Student: An arginine on one of the target's helices is ringed by side chains from both chains of the starting antibody Fv. The target is a winged helix DNA-binding domain-containing protein from Micrococcales.

Target: MNDDGFDPVIHPLARLRICALLDPVHHEAFATVRGLLGFTDSTLSKHIRVLIDAGYLEPTNAGRSGRRPVTLAMTRAGRESFHRHIEALNQLAGTPKETNP

Starting design: VH: DVQLQESGPSLVKPSQTLSLTCSVTGDSIEFQTISWIRKFPGNRLEYMGYVFDEADIGYNPSLKSRISITRDTSKNQYYLDLNSVTTEDTATYYCANPGRGYWGQGTLVTVSA VL: DIVLTQSPATLSVTPGNSVSLSCRASQSVDADLHWYQQKSHESPRLLIKYAYIRQSGIPSRFRGRGRGTRFRLSINSVETEDFGMYFCQQSEDDHHTFGGGTKLEIK

This is the structural model for those sequences.
């Protein structure tokens, strides 16, 4: 059951979209992530909490005293889990791997 | 390393408010989720609630009318207040960051006349 | 509340044998189900999160499986340090309920 390569933290569409947005960048501002994905503050904050608790995101508090992350970055573990999850989706969709000796 | 330590009274009289503190060392609490969990005699665990920030707090519905979970980031502490206790609130109380695997050692609170 | 029912309540086993612990949810929790161990006079220890993700430092003899409403924790070749209480916990909603626990004891 649990060796199919899918990550249950990343699989829900909202968190999958957050990971996809953060994967190509070193970090991104909370407000920018919210705007690009069309989330409310409350919805984004709850998904960010889950990703931080899983060890997949790290917040940064550069020059702020706020209760929320100023910027968000995927951790190494988060990127590894996201990429494994994407590979599992590719296998599910029937995308064959080309084999070269 | 991150450490969590519960503190507060070990004996509380019925109808009083149980107040506990969770002190955190080794990291800031600003982007942490802390939960309060208690273990009753007989080894049953009960989830009491969590706080992430002041806009993201969740409570066990059976406790919601008498529980408050708060934090003070300047002191790096979390607080549990449980109003109107009865002898059925006798338990070992834990603060924990379950997602990161950190648990306090627990503090036994006895409610008795 | 999402109710988690653990069975059996007590499981007596001779070291070296394998066991399987059950956790059933009153409604689907998808894969948001976690397993804890608690030994006497210790704090709970996270073994498996999200049904099957074994935590760092947890021996490979511990394996989790399940989705939806039915979950199991397997311990292959039980060792003497494995005796104690085992709890499941769900986090699908904001009230992260625990199961009633299974006591694993020496036969």
């Amino acid at each position: 059951m649990n060796d199919d390569g899918f990550d249950p933290v990343i699989h829900p569409l909202a968190r999958l979209r957050i990971c996809a947005l953060l994967d190509p960048v070193h970090h991104e501002a909370f407000a920018t992530v919210r705007g690009l994905l069309g989330f409310t503050d409350s919805t984004l904050s709850k998904h960010i909490r889950v990703l931080i608790d899983a060890g997949y995101l790290e917040p940064t508090n550069a020059g702020r005293s706020g209760r929320r992350p100023v910027t968000l970055a995927m951790t190494r573990a988060g990127r590894e889990s996201f990429h494994r999850h994407i590979e599992a989706l590719n296998q599910l969709a029937g995308t064959p791997k080309e084999t070269n000796p | 390393d991150v450490q969590l330590q519960e503190s507060g009274p070990s004996l509380v009289k019925p109808s009083q408010t149980l107040s506990l503190t969770c002190s955190v060392t080794g990291d800031s609490i600003e982007f942490q989720t802390i939960s309060w969990i208690r273990k009753f005699p007989g080894n049953r665990l009960e989830y009491m609630g969590y706080v992430f920030d002041e806009a993201d707090i969740g409570y066990n519905p059976s406790l919601k009318s008498r529980i408050s979970i708060t934090r003070d980031t300047s002191k790096n502490q979390y607080y549990l207040d449980l109003n109107s206790v009865t002898t059925e609130d006798t338990a070992t109380y834990y603060c924990a960051n379950p997602g990161r695997g950190y648990w306090g050692q627990g503090t036994l609170v006895t409610v008795s006349a | 509340d999402i109710v988690l029912t653990q069975s059996p309540a007590t499981l007596s086993v001779t070291p070296g044998n394998s066991v399987s612990l059950s956790c059933r949810a009153s409604q689907s929790v998808d894969a948001d189900l976690h397993w804890y161990q608690q030994k006497s006079h210790e704090s709970p220890r996270l073994l498996i999160k999200y049904a099957y993700i074994r935590q760092s430092g947890i021996p490979s003899r511990f394996r989790g499986r399940g989705r939806g409403t039915r979950f199991r924790l397997s311990i292959n070749s039980v060792e003497t340090e494995d005796f104690g209480m085992y709890f499941c916990q769900q986090s699908e909603d904001d009230h992260h309920t625990f199961g009633g626990g299974t006591k694993l004891e020496i036969k």

Tutor: That arginine is R49. Every structure and effect we discuss is an unverified prediction from a model. H: and L: mark the binder's heavy and light chains, each numbered sequentially; target residues have no prefix.

H:T33, H:Y50 and H:F52 lie against R49, while H:D56 and L:D94 form salt bridges with it. H:F31 rests on P59 and P69, and the light chain covers the N-terminal loop around P8.

Student: H:R100, in CDR-H3, grazes I52 and D53. Is H:R100T predicted to be good or bad for binding?

Tutor: Neither, so the starting design remains the running best. Threonine finds no lasting contact, and the pose shifts, trading contacts elsewhere. The arginine probably contributes little here.

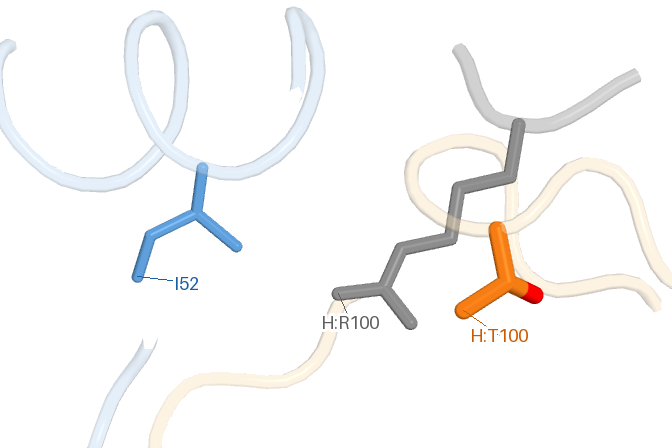
H:R100T near I52, with the old side chain gray, the new one orange and target residues blue. The close-ups each come from a single predicted structure, whose polar contacts are dashed; the text follows the consensus of the predictions, so the two can differ.

Student: L:Y52, in CDR-L2, touches N2 and P8 and hydrogen-bonds to F6's backbone. Does the modelled L:Y52R variant bind more tightly?

Tutor: Yes, and it becomes the running best. Arginine hydrogen-bonds to the backbone of N2 and F6 and forms a salt bridge with D4. Its positive charge likely suits this acidic loop.

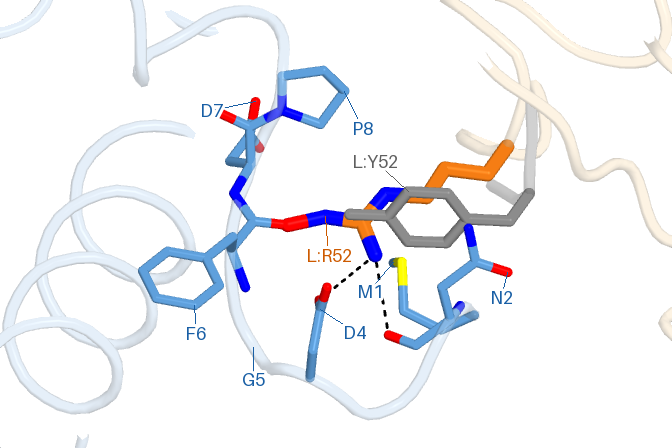
L:Y52R with N2, D4, F6 and P8.

Student: L:Y50 now sits against V9, V50 and A54. How does L:Y50R, with the reversal L:R52Y, stack up on predicted binding?

Tutor: Behind the running best. L:R50 reaches only V9, and the restored tyrosine has no stable contact. Losing the D4 salt bridge probably hurts, and arginine may cover the nonpolar patch poorly.

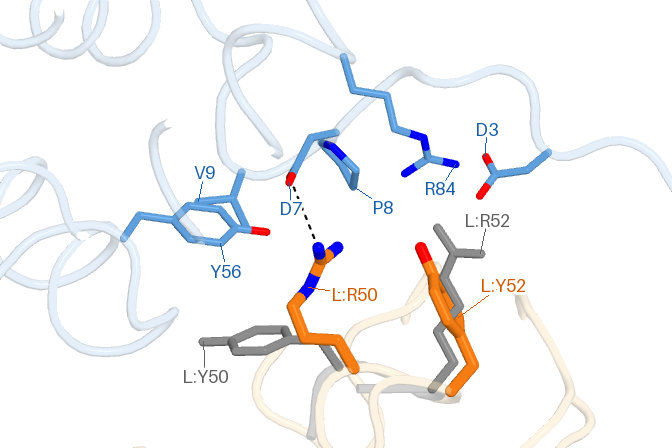
L:Y50R and L:R52Y near P8 and V9, with the old binder overlaid on the new pose.

Student: H:F31, in CDR-H1, nestles among F30, I52, P59, V70 and L72. How does H:F31N look for predicted binding?

Tutor: Very poor, with no reliable pose. A small polar amide presumably cannot replace a ring among these hydrophobic residues.

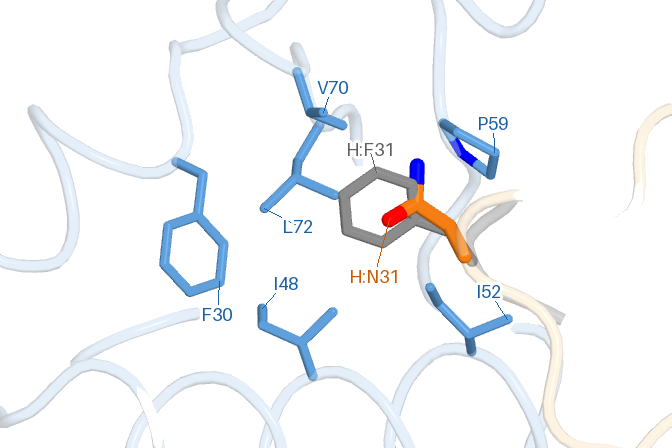
H:F31N overlaid on the earlier pose, with F30, I52, P59, V70 and L72.

Student: Consider H:F31W, H:T33E, H:I34G and L:R52Y together. H:T33 touches R49 and hydrogen-bonds to D53, H:I34 has no regular contact, and the others sit as before. Is this variant expected to bind worse?

Tutor: Yes, far worse; the model cannot place it confidently. Glutamate could repel D53, and the D4 partner is gone, but no single substitution can be blamed.

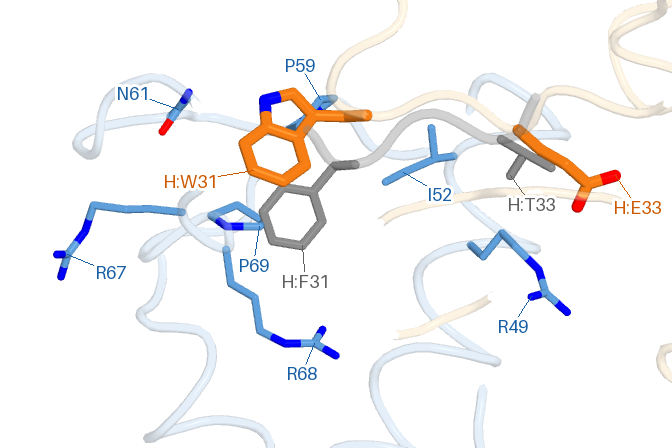
H:F31W and H:T33E with R49, I52, P59 and P69.

Student: In CDR-H2, H:Y50 hydrogen-bonds to R49, and H:D56 forms salt bridges with K46 and R49. How do H:Y50I and H:D56G together alter predicted recognition?

Tutor: It worsens drastically, leaving the pose uncertain. Neither replacement has a polar side chain, so those basic residues probably lose important partners.

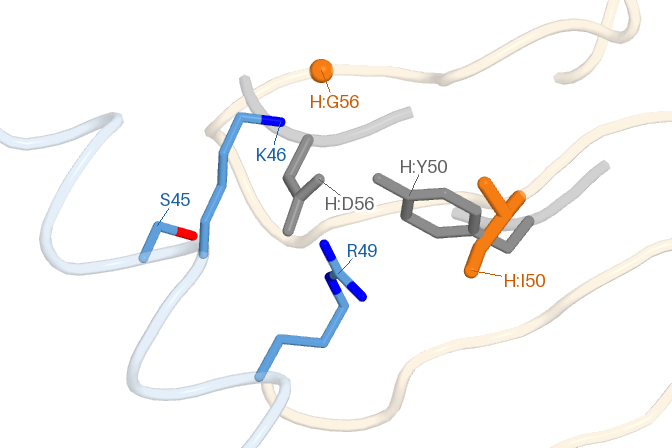
H:Y50I and H:D56G overlaid on the earlier pose, with S45, K46 and R49.

Student: H:F52 lies against R49 and I52. Good or bad for modelled binding: H:F52D?

Tutor: Very bad, with no dependable pose. An acid near arginine sounds attractive, but this position seems to need a broad surface against R49 and I52.

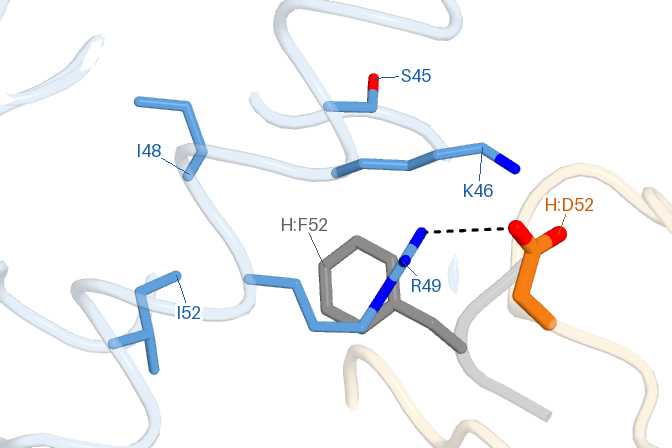
H:F52D with K46, R49 and I52.

Student: Take H:S28L, H:F31L, H:D56E and L:K49R. H:S28 has no lasting contact, H:F31 and H:D56 sit as described, and framework residue L:K49 touches A54 and hydrogen-bonds to its backbone. Is tighter binding predicted?

Tutor: No, weaker. H:L31 keeps only I52 and V70, and H:E56 pairs with R49 but loses K46. L:R49 retains the backbone bond, while H:L28 stays clear. Either thinner packing or the lost salt bridge could be responsible.

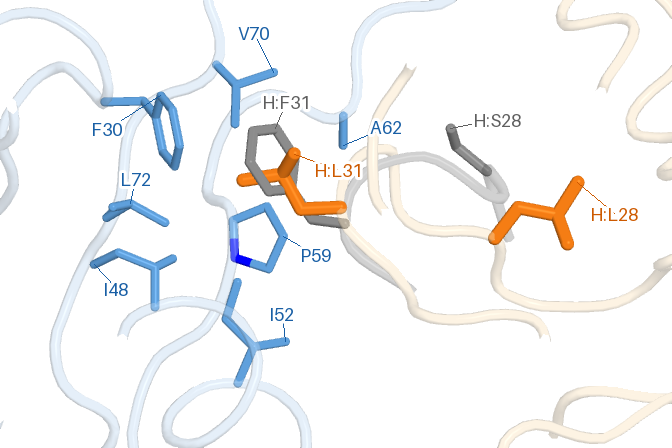
H:F31L and H:S28L with I52, P59, V70 and L72.

Student: L:H96, in CDR-L3, only brushes R49. How does L:H96Q stack up on computed binding?

Tutor: Behind the running best. Glutamine makes no stable contact, and links to K46, V50 and L72 disappear elsewhere. Histidine may support the pose indirectly; its own contact hardly explains the loss.

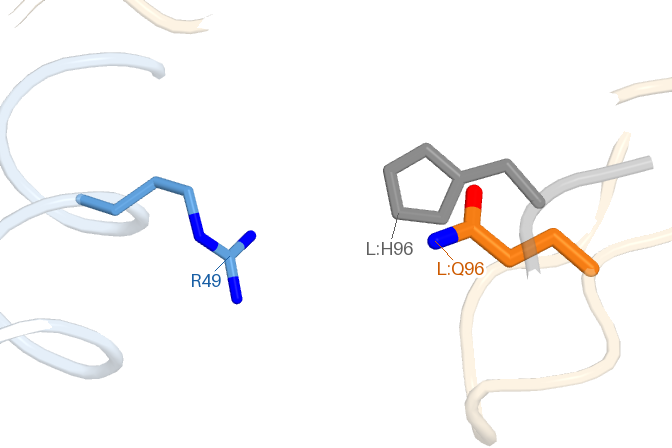
L:H96Q with R49.

Student: H:S28 is free of the target, H:E30 grazes P59, H:G99 grazes D53, and L:K49 holds A54. How do H:S28D, H:E30N, H:G99I and L:K49F together look for predicted binding?

Tutor: Promising: it improves, and all four enter the running best. H:I99 and H:R100 now rest against D53, and L:F49 against A54; H:D28 and H:N30 stay clear. Fuller coverage of the helix may outweigh H:F31 leaving I52, V70 and L72, though no substitution is isolated.

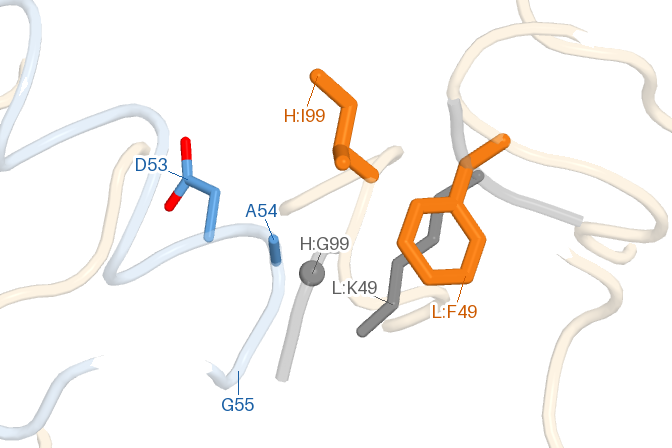
L:K49F and H:G99I with D53, A54 and G55.

Student: H:T33 and H:I99 both meet D53, L:R52 engages D4, F6 and P8, and L:R54 has no regular contact. Is a variant with H:T33V, H:I99Y, L:R52L and L:R54K expected to bind worse?

Tutor: Yes, much worse, without a trustworthy pose. Valine cannot hydrogen-bond to D53, nor leucine pair with D4; either might contribute, as might tyrosine's bulk.

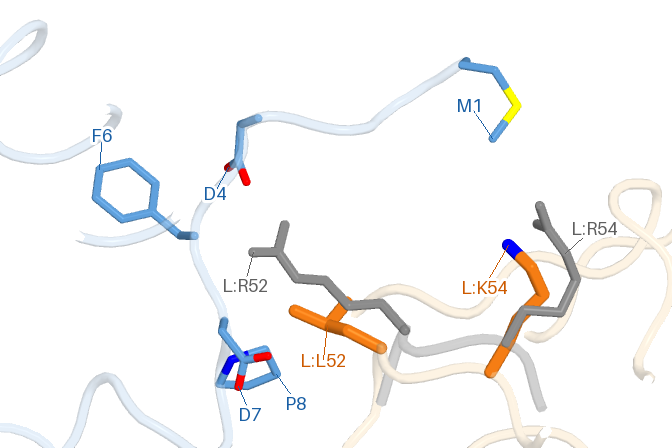
L:R52L and L:R54K overlaid on the earlier pose, with D4, F6 and P8.

Student: H:A55 has no persistent contact, and L:A31, in CDR-L1, just reaches P8. How do H:A55T and L:A31Y alter predicted recognition?

Tutor: It improves, and the running best takes both. L:Y31 settles against F6 and P8, while H:T55 only skims S45 and R68. The added aromatic packing is the likelier cause, apparently outweighing L:R52's lost hydrogen bond to F6, but the pair is not separated.

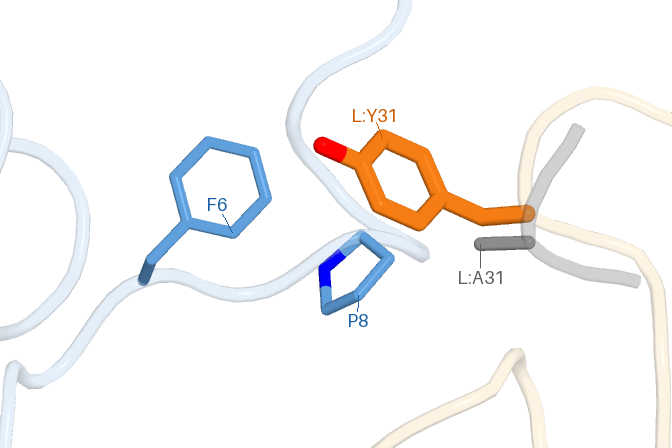
L:A31Y with F6 and P8.

Student: H:N97 grazes D53, H:R100 leans on it, L:Y50 covers P8, V9 and V50, and L:I53 touches P8. Are H:N97F, H:R100I, L:Y50W and L:I53Q together good or bad for modelled binding?

Tutor: Very bad; no convincing pose emerges. Hydrophobic replacements beside acidic D53 or crowding around P8 are possible causes.

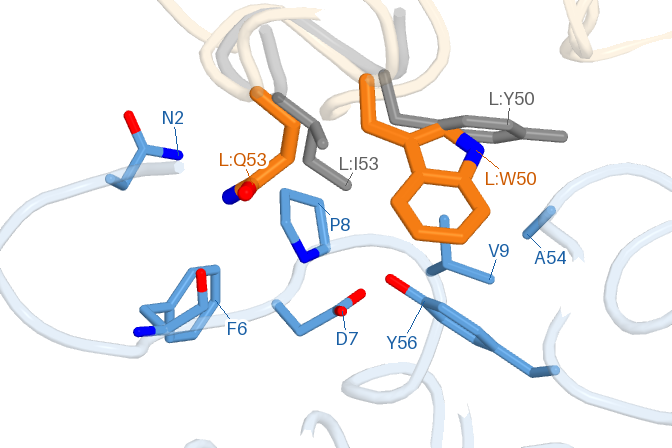
L:Y50W and L:I53Q overlaid on the earlier pose, with P8, V9 and A54.

Student: L:Q55 makes no sustained contact. Is the L:Q55H variant predicted to bind more tightly?

Tutor: No, about as tightly, so it is not kept. Histidine also stays clear of the target, which probably explains the indifference.

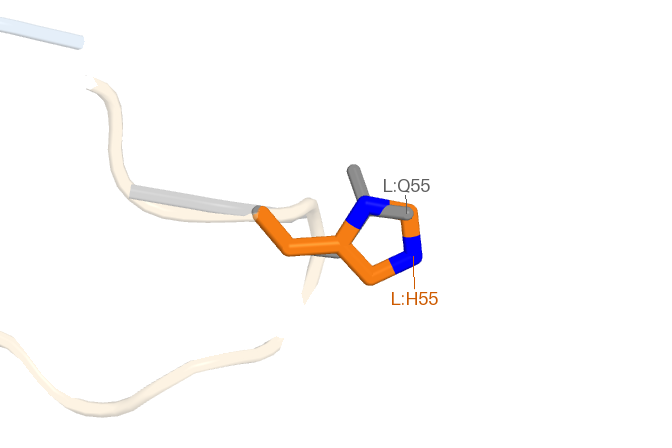
L:Q55H, with no target residue close enough to draw.

Student: H:F52 touches R49 and I52, H:I99 touches D53, L:R52 pairs with D4, and L:R54 brushes M1. How does the H:F52L, H:I99F, L:R52T and L:R54M variant stack up on predicted binding?

Tutor: Far behind, with its pose unresolved. It removes the H:F52 ring and the L:R52 charge, both favored by earlier single substitutions, though their shares here are unknown.

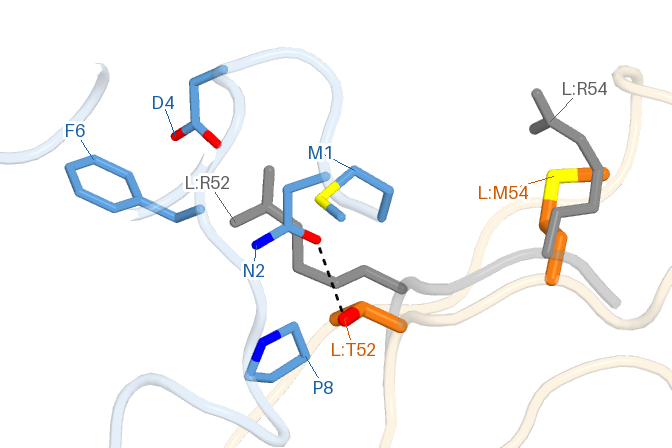
L:R52T and L:R54M with M1, D4, F6 and P8.

Student: H:Q32 has no stable contact, and H:D53 skims S45 and R68. How do H:Q32R and H:D53N look for computed binding?

Tutor: Unremarkable: about unchanged, so neither is kept. H:R32 forms a salt bridge with E58 and H:N53 hydrogen-bonds to S45, but the pose shifts, and L:Y31 and L:R52 stop packing against F6. Gains and losses plausibly cancel.

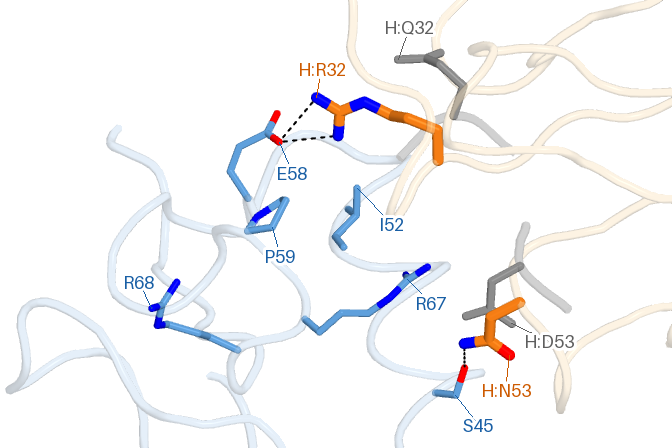
H:Q32R and H:D53N with S45, E58 and R68.

Student: Which design comes out best overall?

Tutor: The one carrying H:S28D, H:E30N, H:A55T, H:G99I, L:A31Y, L:K49F and L:Y52R. It has a confidently modelled interface and is predicted to bind far better than the start.

Final design: VH: DVQLQESGPSLVKPSQTLSLTCSVTGDDINFQTISWIRKFPGNRLEYMGYVFDETDIGYNPSLKSRISITRDTSKNQYYLDLNSVTTEDTATYYCANPIRGYWGQGTLVTVSA VL: DIVLTQSPATLSVTPGNSVSLSCRASQSVDYDLHWYQQKSHESPRLLIFYARIRQSGIPSRFRGRGRGTRFRLSINSVETEDFGMYFCQQSEDDHHTFGGGTKLEIK

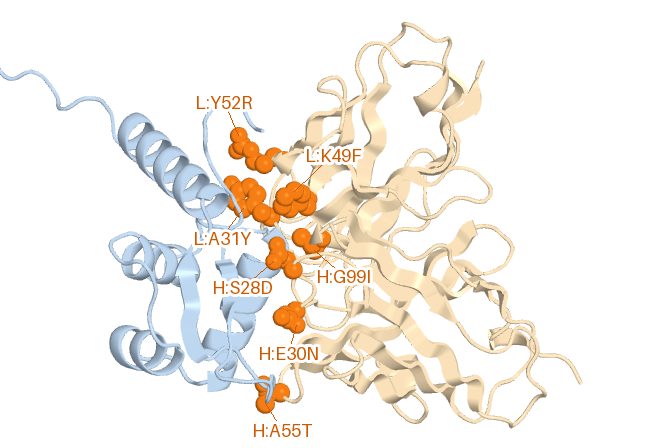
The final complex, with the target pale blue, the binder pale orange and side chains differing from the start as orange spheres.

Student: What does this target want from a binder?

Tutor: The predictions favor surrounding R49 with aromatics at H:Y50 and H:F52, acids at H:D56 and L:D94 for the basic K46 and R49 patch, and a small hydrogen-bonding H:T33 for D53. They favor a hydrophobic ring at H:F31 near P59, and positive charge at L:R52 facing D4. On evidence from combined substitutions, they also favor aromatic L:Y31 and L:Y50 around P8, and nonpolar H:I99 and L:F49 against the helix.

They argue against small polar replacements for H:F31 or H:F52, removing L:R52's charge, and swapping L:H96 for glutamine. Extra polar contacts at the rim bring no predicted gain when packing elsewhere is lost.